Mutating a minibinder against alpha-ribazole phosphatase

The target was an alpha-ribazole phosphatase from Calditrichota, possibly a single domain of the protein. Its site, formed mostly by helices and loops, mixed aromatic and aliphatic side chains with charged ones.

Target sequence: MTEIYFLRHTTPDIELVYCYGQSDIGLKESFEREARRTRAQLPEDLSPYKVYSSPLQRCYRLAQKLKQPVIRDDRLKEIYFGRWEMLRWEEIENDPLYKEWRADFAHIPAPQGESFRDMADRMEAFYKDLLAGEEEKFIVVSHGGAIRALLARLIEMPLKNMFQLNIDFGGVTLIEAGASNVKIKFLNR

Starting binder, 63 residues: SDDYSEEEIKEAERLVKEYFKENPEEGELQPILIGINKKFKGFSEKELKLLRKVAIKEFQKRQ

Backbone model:
Amino acid sequence: MTEIYFLRHTTPDIELVYCYGQSDIGLKESFEREARRTRAQLPEDLSPYKVYSSPLQRCYRLAQKLKQPVIRDDRLKEIYFGRWEMLRWEEIENDPLYKEWRADFAHIPAPQGESFRDMADRMEAFYKDLLAGEEEKFIVVSHGGAIRALLARLIEMPLKNMFQLNIDFGGVTLIEAGASNVKIKFLNR
Amino acid sequence: SDDYSEEEIKEAERLVKEYFKENPEEGELQPILIGINKKFKGFSEKELKLLRKVAIKEFQKRQ
Repeated sequence: MTEIYFLRHTTPDIELVYCYGQSDIGLKESFEREARRTRAQLPEDLSPYKVYSSPLQRCYRLAQKLKQPVIRDDRLKEIYFGRWEMLRWEEIENDPLYKEWRADFAHIPAPQGESFRDMADRMEAFYKDLLAGEEEKFIVVSHGGAIRALLARLIEMPLKNMFQLNIDFGGVTLIEAGASNVKIKFLNR
Repeated sequence: SDDYSEEEIKEAERLVKEYFKENPEEGELQPILIGINKKFKGFSEKELKLLRKVAIKEFQKRQ
């Protein structure tokens, strides 16, 4: 049985009315407090765990506080919003492409960006590689969209419904994966 | 075409505040906007646009 802790990065240092996707945003001053709360949801001894992280600083900095070495993997990045990156959502609302995207965000990419299906595919490829190896204990630091998309795939939830999974900044999710099954042991602690 | 009456604005504000009461733990705008579009799916595009604008303002106030 493979054990995977998924950690969402702590609160980013940006007004949350911005679309930030893969933009490399820093962390708020509360980072140390948030990191301690996140750490409290993990096993006392992390020595048996292999740690992977999105290369974006908001994930990587959290991962570095847990254990070295941290293996960075580009597949763990948040969705890429293309031309919408660093715009306010109010500005995006006025883009004529937004209406089309809103109708099927799971399969229609943001302009010059990714769809949520594209992100789910790369997250699932990462997951498959973890299961193919010999290690059985992992901590994976990633983003709210990326974690939701993977979980939706693992439990056969339609991607259009992925935001029904509540995952807070600093939230911890634990799954156990076998050859033919997966269990979410807990979500968003 | 984007002119809204005072009554329309007040109703949108009421509906958005109710949405936030039902979804108190959502800390990101994108899930909120998606949820607004989904919950009020039967509304006209004009009404949905107003709801989303009001939701952005309410979200920003809560930050």

All structures were predicted, and every verdict on binding was computed from those models rather than measured. Each design was made from, and compared with, the best design so far.

N37Y was expected to be a much weaker binder. Asn37, on the binder's second helix, had rested against the target's Arg102. With tyrosine, the complex could not be modelled confidently, perhaps because this version of the interface could not accommodate the ring.

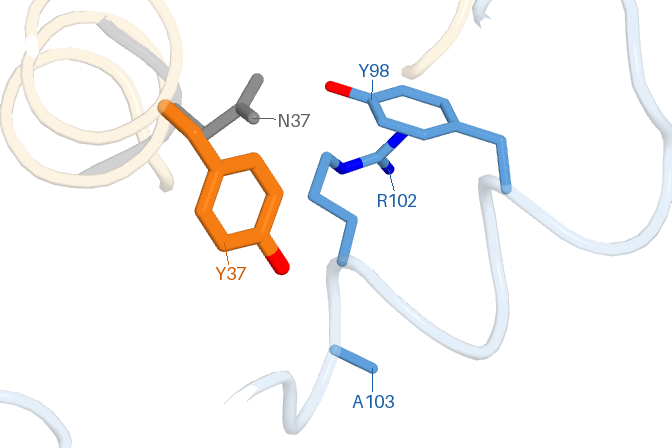
N37Y overlaid on the earlier pose near Tyr98, Arg102 and Ala103, with the old side chain gray, the new one orange and target residues blue. Only one of the repeated predictions is pictured each time, with dashes for its possible hydrogen bonds; only those that persist from model to model count as bonds in the text.

R52F also gave a much weaker expected binder, with no reliable placement. Arg52, on the binder's third helix, had formed a salt bridge with the target's Glu93, despite lying near the like-charged Arg102. Phenylalanine offered that carboxylate no polar partner, a plausible cause.

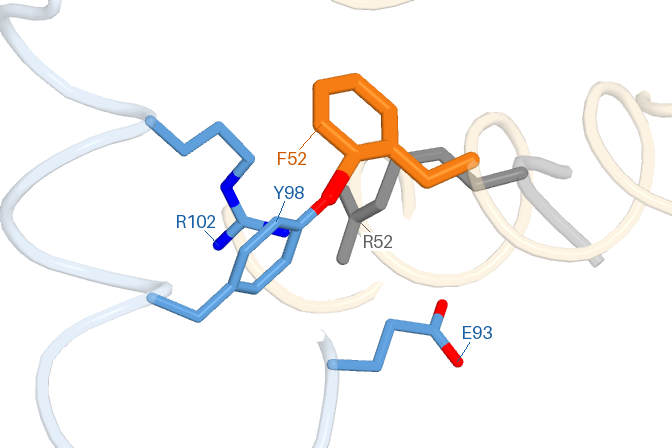
R52F with target Glu93, Tyr98 and Arg102.

I34Y/Q60A was expected to be a weaker binder. Ile34 had nestled against the target's Phe105 and Phe163, and Gln60 against its Val17. The new pose was uncertain, so either added bulk at 34 or lost contact at 60 could have been responsible.

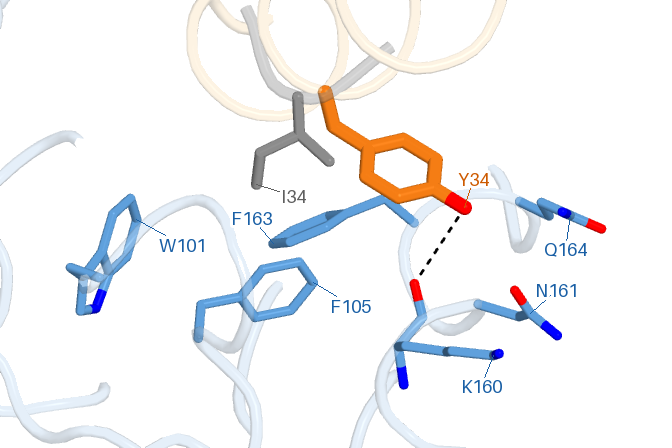
I34Y near target Trp101, Phe105 and Phe163.

For E28D/Q30R/F59D, the expectation was a much weaker binder, without a dependable pose. Glu28 had paired with the target's Arg8, Gln30 had touched its Phe81 and Trp89, and Phe59 had covered its Leu16 and Val17. Placing charges against these nonpolar surfaces may have been costly.

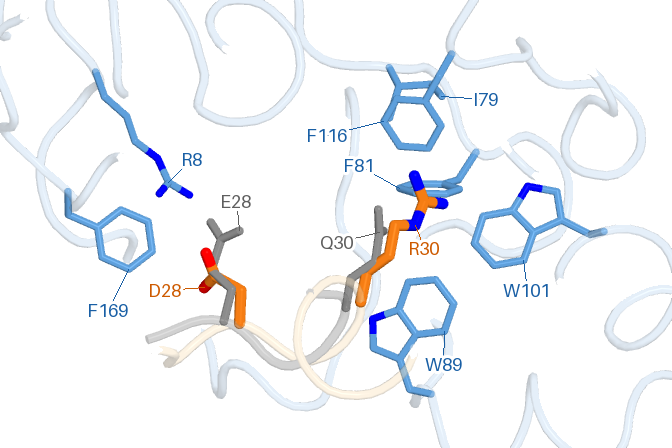
Q30R and E28D overlaid on the earlier pose near target Arg8, Phe81 and Trp89.

E28K alone was expected to make a much weaker binder, and its position on the target became unclear. Reversing this loop residue's charge presumably turned attraction to the target's Arg8 into repulsion.

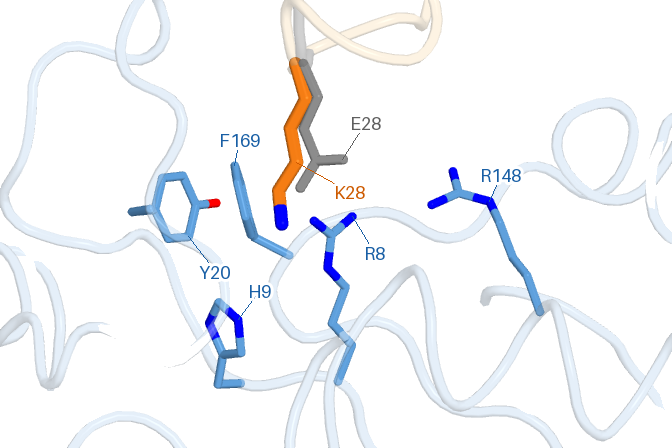
E28K overlaid on the earlier pose near target Arg8 and Arg148.

E28F/N37Q was likewise expected to be a much weaker binder. No trustworthy complex emerged. Phenylalanine could not preserve the salt bridge to the target's Arg8, although lengthening the side chain beside its Arg102 may also have mattered.

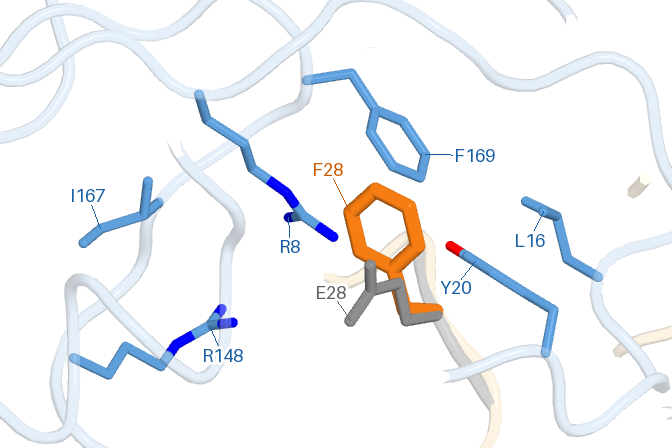
E28F overlaid on the earlier pose near target Arg8, Tyr20 and Arg148.

With L29N, a much weaker binder was expected, and the pose was unresolved. Leu29, on the second helix, had lain against the target's Val17 and Trp89. A polar amide probably suited this greasy patch poorly, since burying it sacrifices hydrogen bonds to water.

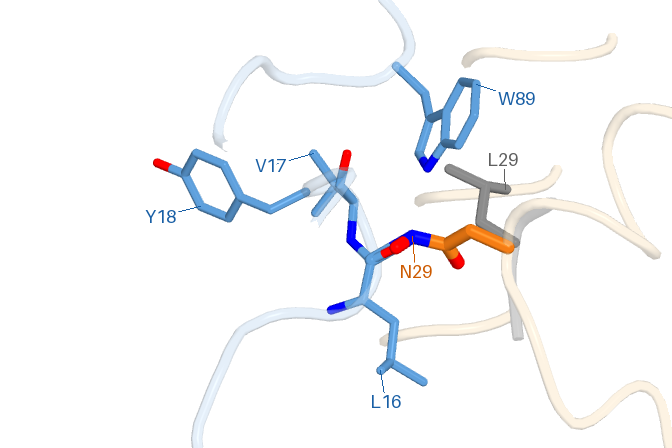
L29N with target Leu16, Val17 and Trp89.

E25H/L33V/I34Y was expected to be a weaker binder and could not be placed reliably. Glu25 had only grazed the target's Asn166 and Asp168, whereas Leu33 had leaned on its Trp89. Tyrosine at 34 had now accompanied two setbacks, but never by itself.

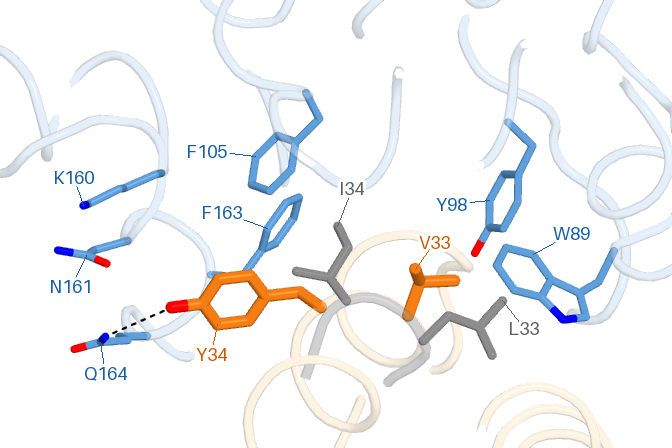
I34Y and L33V near target Trp89, Phe105 and Phe163.

E26A/E28V/K49Y yielded a much weaker expected binder with an uncertain pose. Glu26 had merely brushed the target's Arg148 and Asn166, and Lys49 its Asn94. Losing the acid at 28 was therefore the likeliest explanation, consistent with E28K.

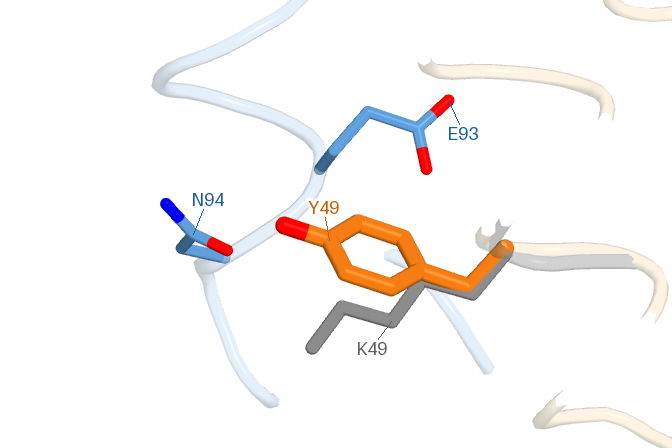
K49Y overlaid on the earlier pose near target Glu93 and Asn94.

Q30P was expected to be a stronger binder and became the best design so far. Proline kept the contact with the target's Trp89 but lost that with Phe81, while the binder's Asn37 stopped packing against Arg102. These losses did not explain the gain. Possibly a nonpolar residue suited the aromatic surroundings better, or proline steadied the start of the helix.

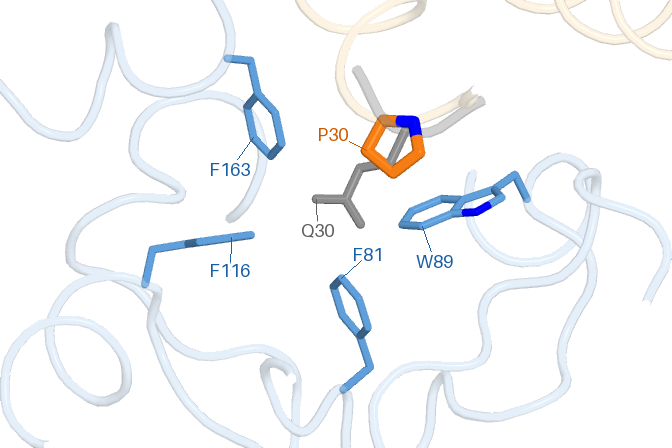
Q30P with target Phe81, Trp89 and Phe163.

E28A/L33V/R52E was expected to be a much weaker binder, and no convincing pose was found. Glu28 had by now been bridging to the target's Arg8 and Arg148, which alanine could not do, while Leu33 had made only glancing contacts. Glutamate at 52 might also have repelled the target's Glu93.

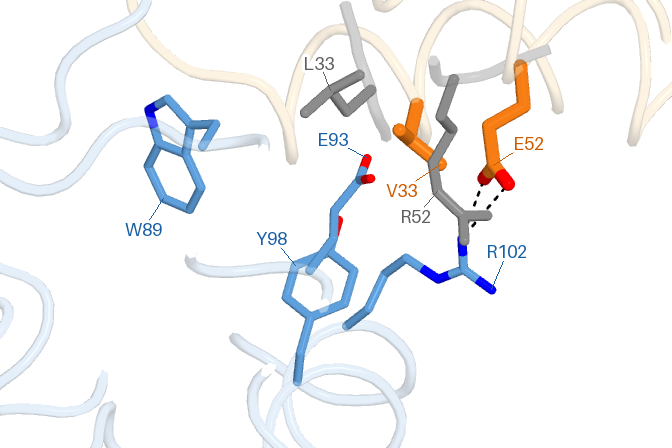
R52E and L33V near target Trp89, Glu93 and Arg102.

E28D/Q60E produced a stronger expected binder, and both mutations were kept. Although shorter, Asp28 retained the salt bridges to the target's Arg8 and Arg148. Glu60, on the third helix, still touched the target's Val17 and added a salt bridge to Arg88, at the price of approaching the like-charged Glu15. The new bridge may have helped, though neither mutation was tried alone.

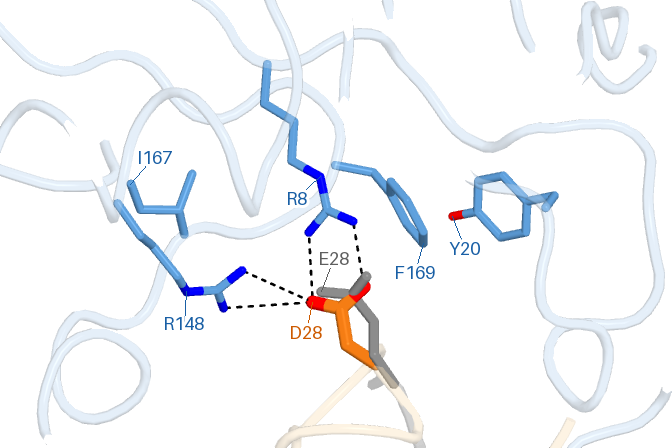
E28D with target Arg8, Tyr20 and Arg148.

E25D/K49R/R52S was expected to be a stronger binder and was carried forward. Asp25 stayed at the fringe, and Arg49 made no lasting contact. Ser52 replaced the salt bridge to the target's Glu93 with a hydrogen bond, and the binder's Asn37 gained a hydrogen bond to Arg102. Unlike phenylalanine or glutamate, serine could plausibly satisfy Glu93 while removing the repulsion from Arg102, but its share of the gain was unknown.

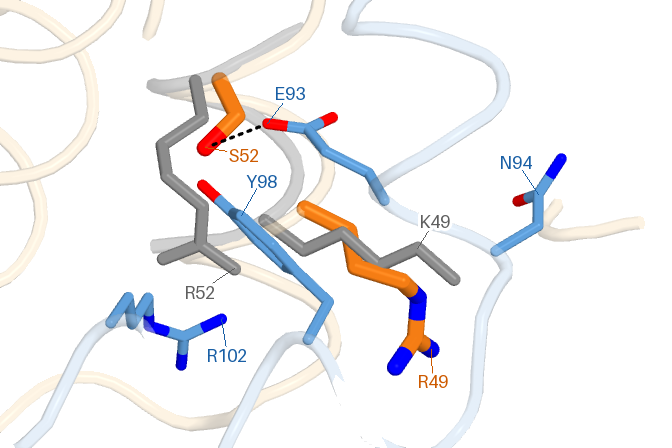
R52S and K49R near target Glu93, Asn94 and Arg102.

From L33A/I56H, a much weaker binder was expected, with no dependable model of the complex. Leu33 had rested on the target's Trp89, and Ile56 on its Val17, Trp89 and Glu90. A smaller side chain and a more polar one probably eroded the packing around that tryptophan.

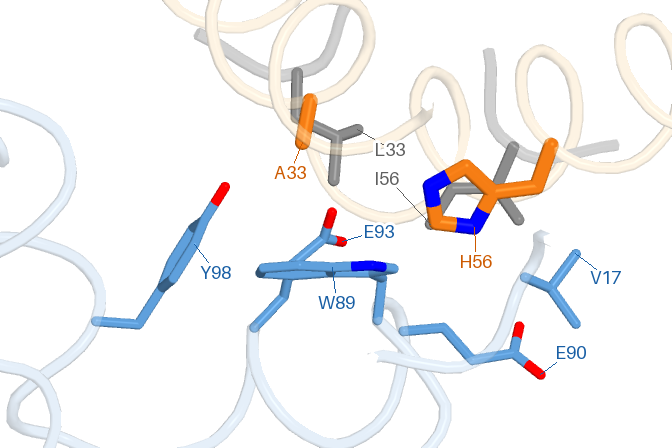
I56H and L33A near target Val17, Trp89 and Glu90.

P30L/N37Y was expected to be a stronger binder and was kept. Leu30 reached beyond the target's Trp89 to Trp101 and Phe163, filling more of the aromatic cluster. Tyr37 gave up the hydrogen bond to the target's Arg102 but packed against it and Ala103. The binder's Lys38 also gained a hydrogen bond to the target's Lys160 backbone, and Phe59 regained contact with Val17. Since N37Y alone had fared badly in the starting design, either its effect depended on the surrounding mutations or Leu30 outweighed its cost.

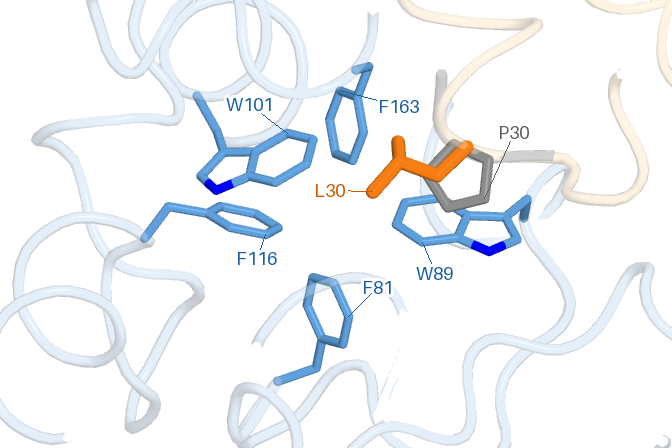
P30L with target Trp89, Trp101 and Phe163.

That design was the best overall. Carrying E25D/E28D/Q30L/N37Y/K49R/R52S/Q60E, it had a confidently modelled interface and was expected to be a much stronger binder than the start.

Final sequence: SDDYSEEEIKEAERLVKEYFKENPDEGDLLPILIGIYKKFKGFSEKELRLLSKVAIKEFEKRQ

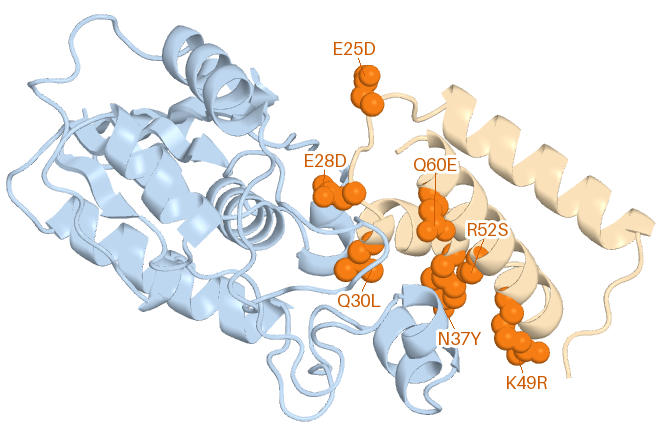
The final complex, with the target pale blue, the binder pale orange and side chains differing from the start as orange spheres.

For this target, the predictions favored an acid at binder position 28, facing Arg8 and Arg148, and a hydrophobic surface built from the binder's Leu29, Leu30, Pro31, Leu33, Ile34, Ile56 and Phe59. That surface covered the target's Leu16, Val17, Trp89, Trp101, Phe105 and Phe163. Around it, the preferred designs had a small hydrogen-bond donor at 52 for Glu93 and an acid at 60 for Arg88, both introduced alongside other mutations. The predictions argued against removing or reversing the charge at 28, putting a polar residue at 29 or phenylalanine at 52, and, less certainly, shrinking or adding polarity to the other packing residues. They supported tyrosine at 37 only in the later design with leucine at 30.